Interviewer: The target is a sigma factor-like helix-turn-helix DNA-binding protein from Megasphaera.

Target sequence: MTSKEYLHKVWMAPIRLKELEQEEQDIKEDILHLSATDYSVPRVSGGGCGGDTSDKIVRYMDARDKATTEWDYWINLRIQCREIIMGISCGDDTEIFQTVLKYRYLGHMQWEEIAVRMGYSYRRVTQIHGKALRAFEKSFERFPIISYG

Starting minibinder: MSKKFRKMMEYATDYDEEIGEKMKEIYEKYDSDEEREKLAMLLLKGLILGSKDLVRKIAKEIGV

Here is the predicted structure of the unmutated complex.
Amino acid sequence: MTSKEYLHKVWMAPIRLKELEQEEQDIKEDILHLSATDYSVPRVSGGGCGGDTSDKIVRYMDARDKATTEWDYWINLRIQCREIIMGISCGDDTEIFQTVLKYRYLGHMQWEEIAVRMGYSYRRVTQIHGKALRAFEKSFERFPIISYG
Amino acid sequence: MSKKFRKMMEYATDYDEEIGEKMKEIYEKYDSDEEREKLAMLLLKGLILGSKDLVRKIAKEIGV
């Protein structure tokens, strides 16, 4: 995986996490609507294992477990991205490169907003970004790639 | 402080100083690295989703 592909993945993480949250809610609501009468049935005493009519509950718990694992992956990916950015070392330009990359890929700022915040022209920000990507690539090579599976 | 927790706190502080402060409070309130990291991940979930209400609710249940 290239450093640019990695940054695109980091950029997409909030979108994927919002989709995941919505999917969890949709499954939960489907289960509740399909089992309205099960909602009112008390558990039977007597030590039996409860899990028979709970195929829907098992599906929901499996979806929640997978979602938890995927949440951990995406959050850790963004945390690692910050560590890779902070691993950049380019002398006097170090902080400028770190700031542009944080604003863009972790803060999701548009280029015009970045330019205003940093006090640069749009063209200057584009030039800085190009150099920052090369510095990011060198730092990226020193980090292990986080794997989902 | 574990390396993993420190990285989470630094990430949060970059984006919201209030959440970074709440992670420092988690560190001081809990002694287990596992518990600290679990609770920090919950706050980061709220941060990434961009929901002030979710972050506030999670922090209240944690006691910070």

Designer: All structures and outcomes here are computed predictions, not measurements.

Interviewer: The first variant makes K45R, I48V, L49M and S51K in the binder. What happens?

Designer: Originally, Lys45 pairs with target Glu21 and touches Trp71, Ile48 meets target Pro14, Leu17 and Ile75, and Leu49 meets target Lys18 and Trp71. Ser51, in a loop, has no steady partner. Computed binding goes up, and this becomes the working design. Lys51 takes over the salt bridge, while Arg45 lies against target Trp71 and Ile75. Val48 trades target Ile75 for Arg78, and Met49 adds target Leu17 and Glu21. Flexible methionine may suit this patch, but no substitution is isolated.

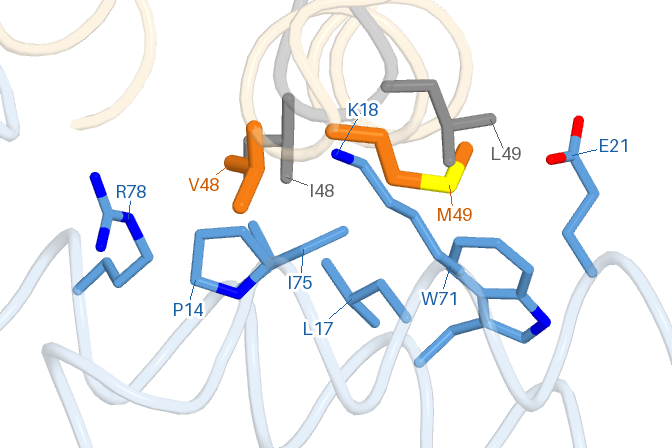
I48V and L49M, old side chains gray and new orange, with target residues in blue, including Leu17, Glu21 and Trp71. Only one of the repeated predictions is pictured each time, with dashes for its possible hydrogen bonds; the discussion ignores those that don't recur across predictions.

Interviewer: What about Y11S with Y15L, in the binder's first helix?

Designer: Tyr11 hydrogen-bonds to target Arg78 and nestles against it, Ile79, Arg82 and Leu106. Tyr15 grazes target Leu106. The pair is predicted to be strongly deleterious, leaving no reliable pose. Serine probably cannot fill the ring's space.

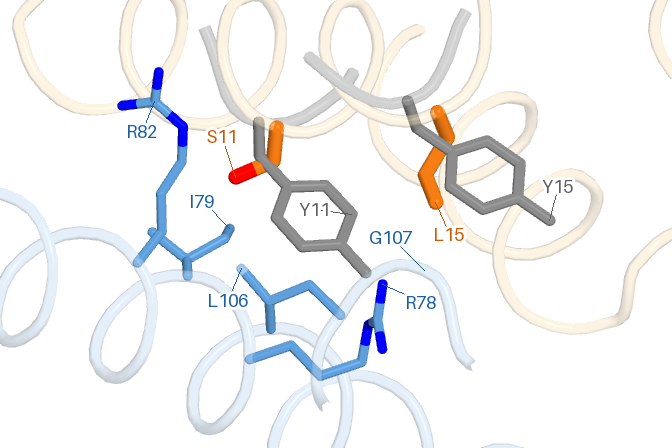
Y11S and Y15L with target Arg78, Ile79, Arg82 and Leu106.

Interviewer: And Y11F, L39A, R45K and K51S?

Designer: These involve Tyr11's hydrogen bond, Arg45's packing and Lys51's salt bridge; binder Leu39 has no stable target contact. The calculation strongly disfavors them and cannot place the binder confidently. Losing the hydroxyl and the loop's charge could both matter.

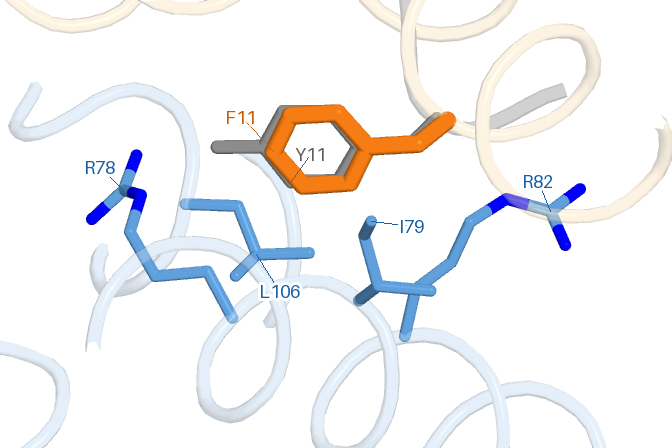
Y11F with target Arg78, Ile79, Arg82 and Leu106.

Interviewer: How do E10Y and M49S fare?

Designer: Glu10 pairs with target Arg82, near the like-charged Glu83, and Met49 spans target Leu17, Lys18, Glu21 and Trp71. Computed binding goes down. Both replacements only skim the target, and Val48 loses target Arg78. Serine may be too short, though the lost salt bridge could contribute.

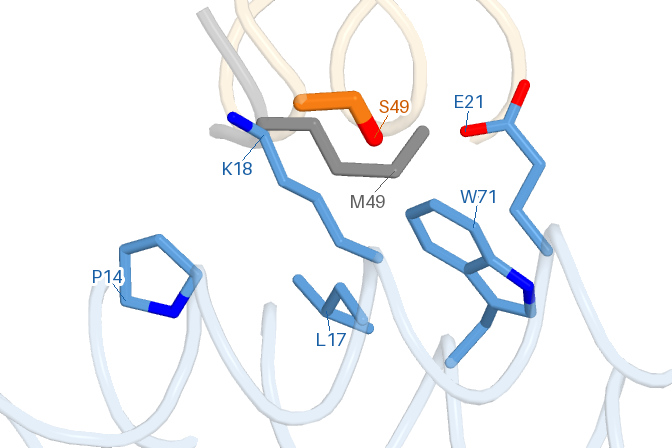
M49S with target Leu17, Lys18, Glu21 and Trp71.

Interviewer: What of K7S with Y15L?

Designer: Lys7 rests against target Glu83, and Tyr15 brushes target Leu106. The combination is predicted to be neutral and is not kept. Leu15 settles against target Leu106, while Ser7 hardly reaches target Ile79 and Glu83, so a gain and a loss may cancel.

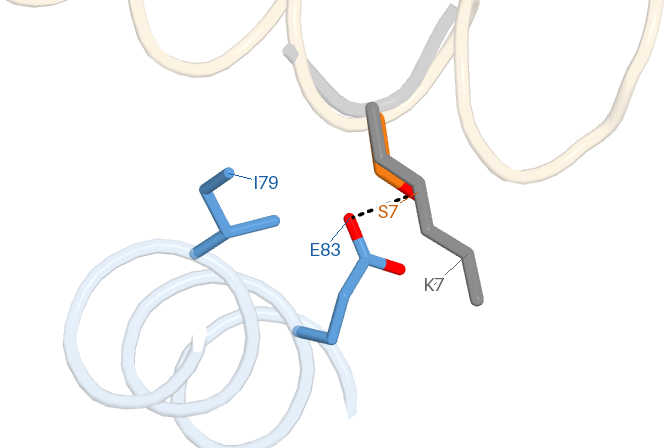
K7S with target Ile79 and Glu83.

Interviewer: Suppose K7I, D14A, L44I and M49V come together.

Designer: Asp14 forms salt bridges with target Arg82 and Lys102. Lys7 meets target Glu83, Leu44 target Ile75, and Met49 the patch around target Trp71. This is expected to reduce affinity sharply, and no dependable pose emerges. Alanine cannot pair with those positive charges, and the beta-branched replacements may suit helices poorly.

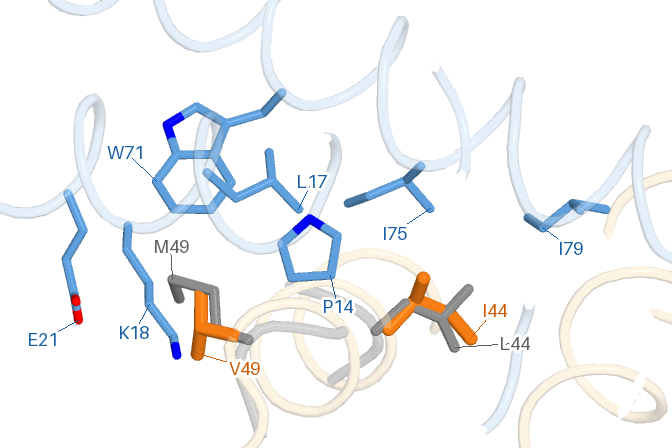
M49V and L44I laid onto the earlier design's pose, with target Leu17, Trp71 and Ile75.

Interviewer: And K7V, R45K, M49K and K51S?

Designer: Lys7 contacts target Glu83, while the other residues cover the region around target Glu21, Trp71 and Ile75. Computed binding falls steeply, with the placement uncertain. Plausibly, lysine replaces methionine's nonpolar packing poorly, and serine forfeits the loop's salt bridge.

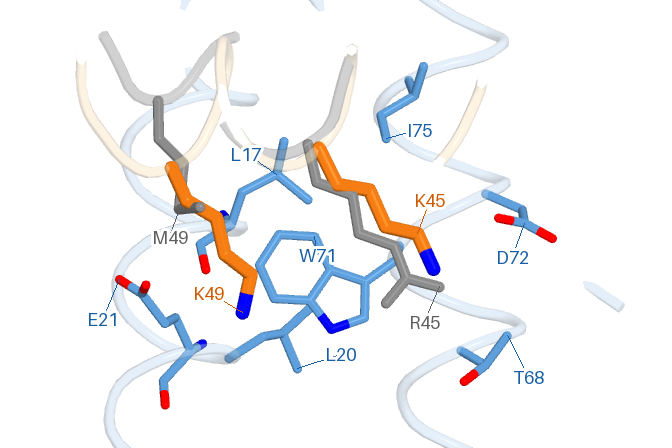
M49K and R45K laid onto the earlier design's pose, with target Leu17, Glu21, Trp71 and Ile75.

Interviewer: What do K7E and R45I do?

Designer: Lys7 sits beside target Glu83, and Arg45 along target Trp71 and Ile75. The variant is heavily disfavored by the calculation and lacks a trustworthy pose. Glu7 may repel target Glu83, and isoleucine may lack the necessary reach.

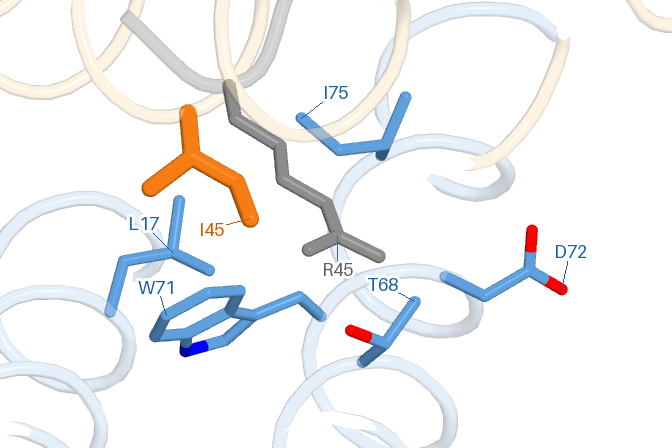
R45I with target Trp71, Asp72 and Ile75.

Interviewer: What about Y15L alone?

Designer: Tyr15 makes only glancing contact with target Leu106. The substitution is predicted to be beneficial and joins the working design. Leu15 just brushes target Arg78 and Leu106, so contacts do not explain the gain. The result does suggest that Y11S caused the earlier drop, and that K7S offset a benefit.

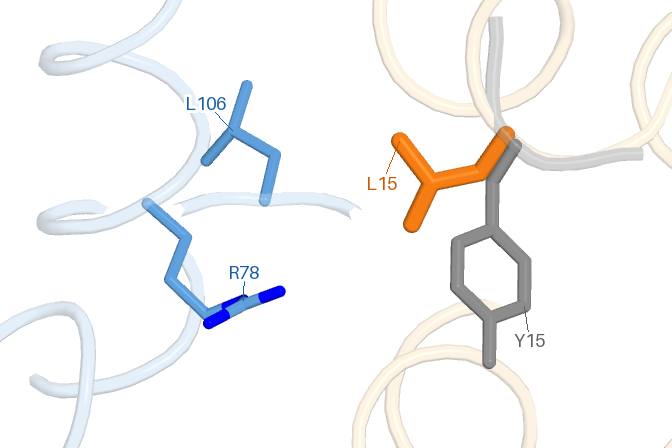
Y15L with target Arg78 and Leu106.

Interviewer: How about Y11W with M41Q?

Designer: Tyr11 sits among target Arg78, Ile79, Arg82 and Leu106, and Met41 lies against target Asp72 and Ile75. Computed binding goes far down, without a credible pose. Tryptophan may be too bulky, and glutamine too polar beside an isoleucine.

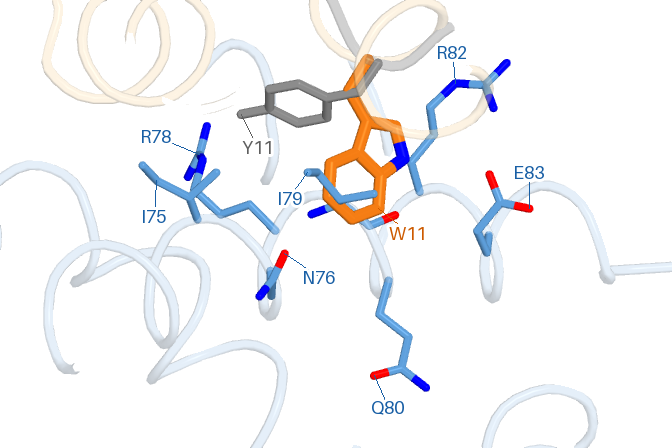
Y11W laid onto the earlier design's pose, with target Arg78, Ile79 and Arg82.

Interviewer: And M8F with K51Q?

Designer: Met8 touches target Ile79, and Lys51 pairs with target Glu21. The changes are expected to reduce affinity greatly. Phe8 keeps its contact, but Gln51 only grazes target Lys18 and Glu21, and binder Met49 loses that glutamate. The missing salt bridge is a likely cause, though phenylalanine's bulk could contribute.

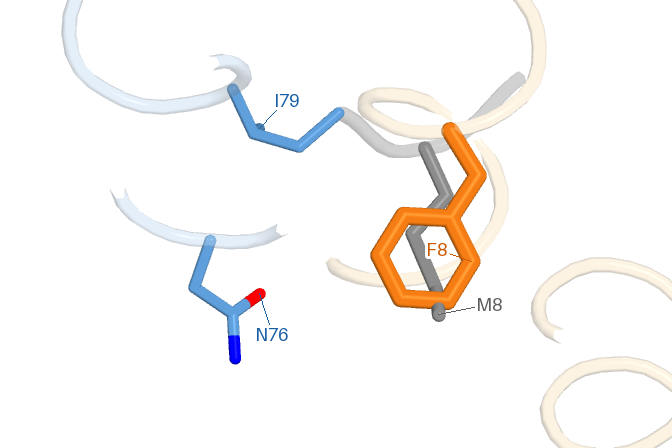
M8F with target Asn76 and Ile79.

Interviewer: What follows from K7F, R45L, M49G and K51E?

Designer: Lys7 meets target Glu83, Arg45 and Met49 share target Trp71, and Lys51 pairs with target Glu21. The set is predicted to be highly deleterious, with no clear binding mode. Glycine probably gives up packing and loosens the helix, while Glu51 would face a like charge.

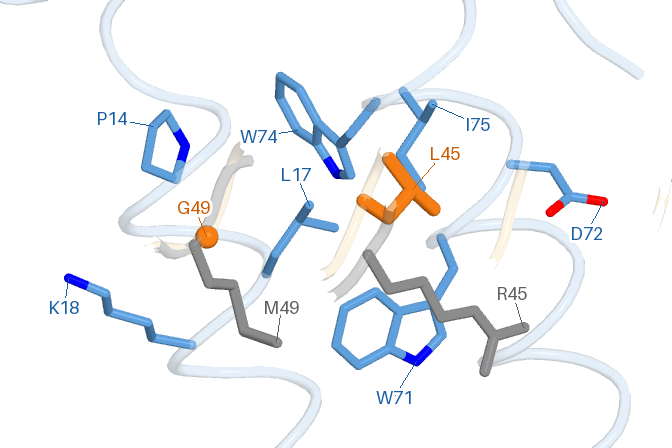
R45L and M49G laid onto the earlier design's pose, with target Leu17, Trp71 and Ile75.

Interviewer: And A59L, in the binder's fourth helix?

Designer: Ala59 has no lasting target contact. Computed binding drops sharply. Leu59 has none either, yet Arg45 loses target Ile75, Val48 exchanges target Leu17 for Ile75, and Met49 loses target Glu21. The larger side chain may displace the binder's third helix, which carries those residues.

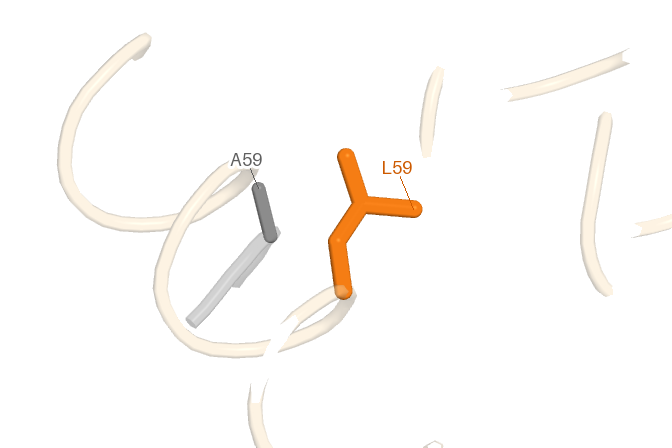
A59L, with no target residue close enough to draw.

Interviewer: What about D14E, M41Y, L44F and R45K?

Designer: Asp14 bridges target Arg82 and Lys102, and the others all touch target Ile75. The calculation strongly disfavors this variant, leaving its pose unresolved. The aromatic rings may crowd that isoleucine, and the longer glutamate may misplace its charge.

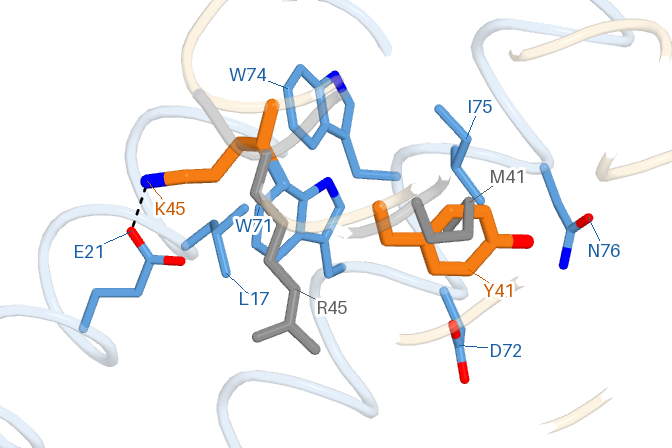
R45K and M41Y with target Trp71, Asp72 and Ile75.

Interviewer: How do E10D and L44M fare?

Designer: Glu10 pairs with target Arg82 but lies near target Glu83, and Leu44 meets target Ile75. The pair is expected to enhance affinity, and both enter the working design. Met44 reaches target Ile79 as well as Ile75, while Asp10 scarcely contacts target Arg82. Broader nonpolar packing, less repulsion, or both may outweigh the lost salt bridge.

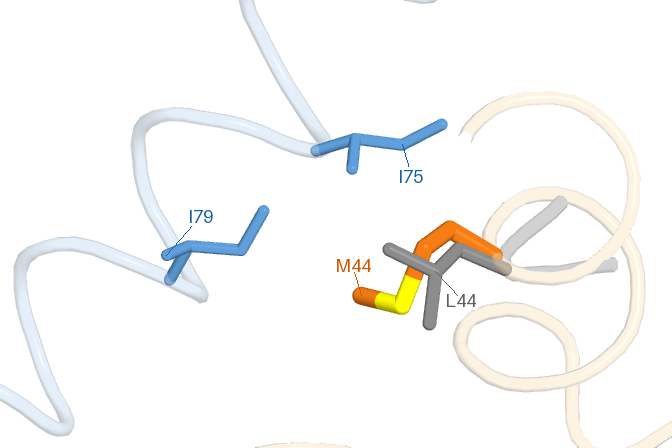
L44M with target Ile75 and Ile79.

Interviewer: And Y11K with D14H?

Designer: Tyr11 hydrogen-bonds to target Arg78, and Asp14 pairs with target Arg82 and Lys102. This is predicted to be severely deleterious, with no convincing pose. Adding a lysine and removing an acid probably conflicts with that positive surface.

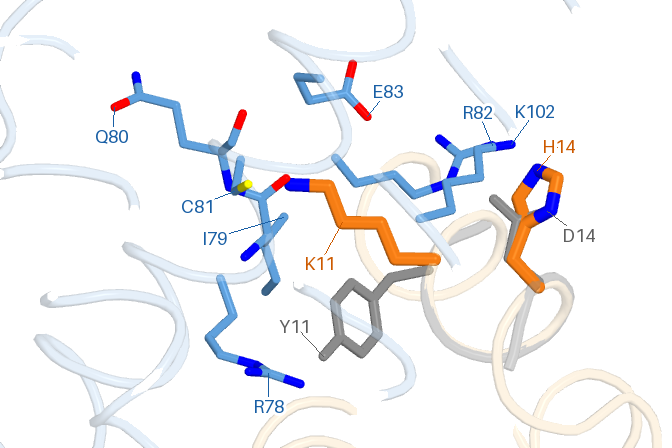
Y11K and D14H laid onto the earlier design's pose, with target Arg78, Arg82 and Lys102.

Interviewer: Which design is best overall?

Designer: The one carrying E10D, Y15L, L44M, R45K's reverse (K45R), I48V, L49M and S51K. The calculation greatly favors it over the start and models its interface confidently.

Final sequence: MSKKFRKMMDYATDLDEEIGEKMKEIYEKYDSDEEREKLAMLLMRGLVMGKKDLVRKIAKEIGV

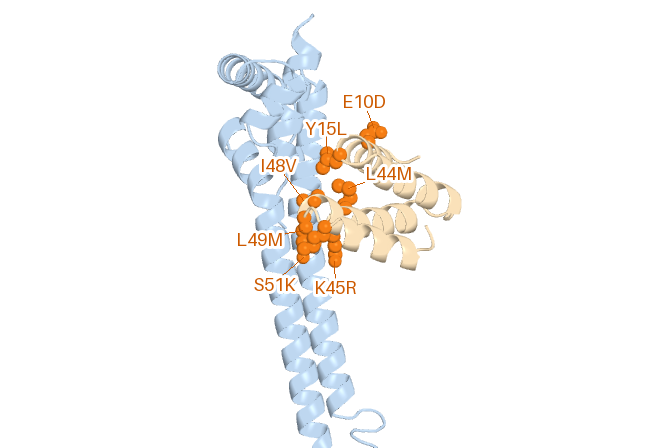
The whole final complex, target pale blue and binder pale orange, with side chains that differ from the start as orange spheres.

Interviewer: What does this target want from a binder?

Designer: On the binder's first helix, the predictions favor Tyr11, offering a ring and a hydrogen bond to target Arg78, and acidic Asp14 facing target Arg82 and Lys102. Around them, Lys7 and Met8 cover target Ile79, and Leu15 meets target Leu106.

On the third helix, they favor flexible, nonpolar Met41 and Met44 against target Ile75, long Arg45 and Met49 along target Trp71, and compact Val48 by target Pro14 and Leu17. In the following loop, positive Lys51 complements target Glu21.

They disfavor variants that replace binder Tyr11 or Asp14, shorten Met49, remove Lys51's positive charge, or put leucine at position 59, away from the interface. Most of these preferences are inferred from combined substitutions; only Y15L and A59L appear alone.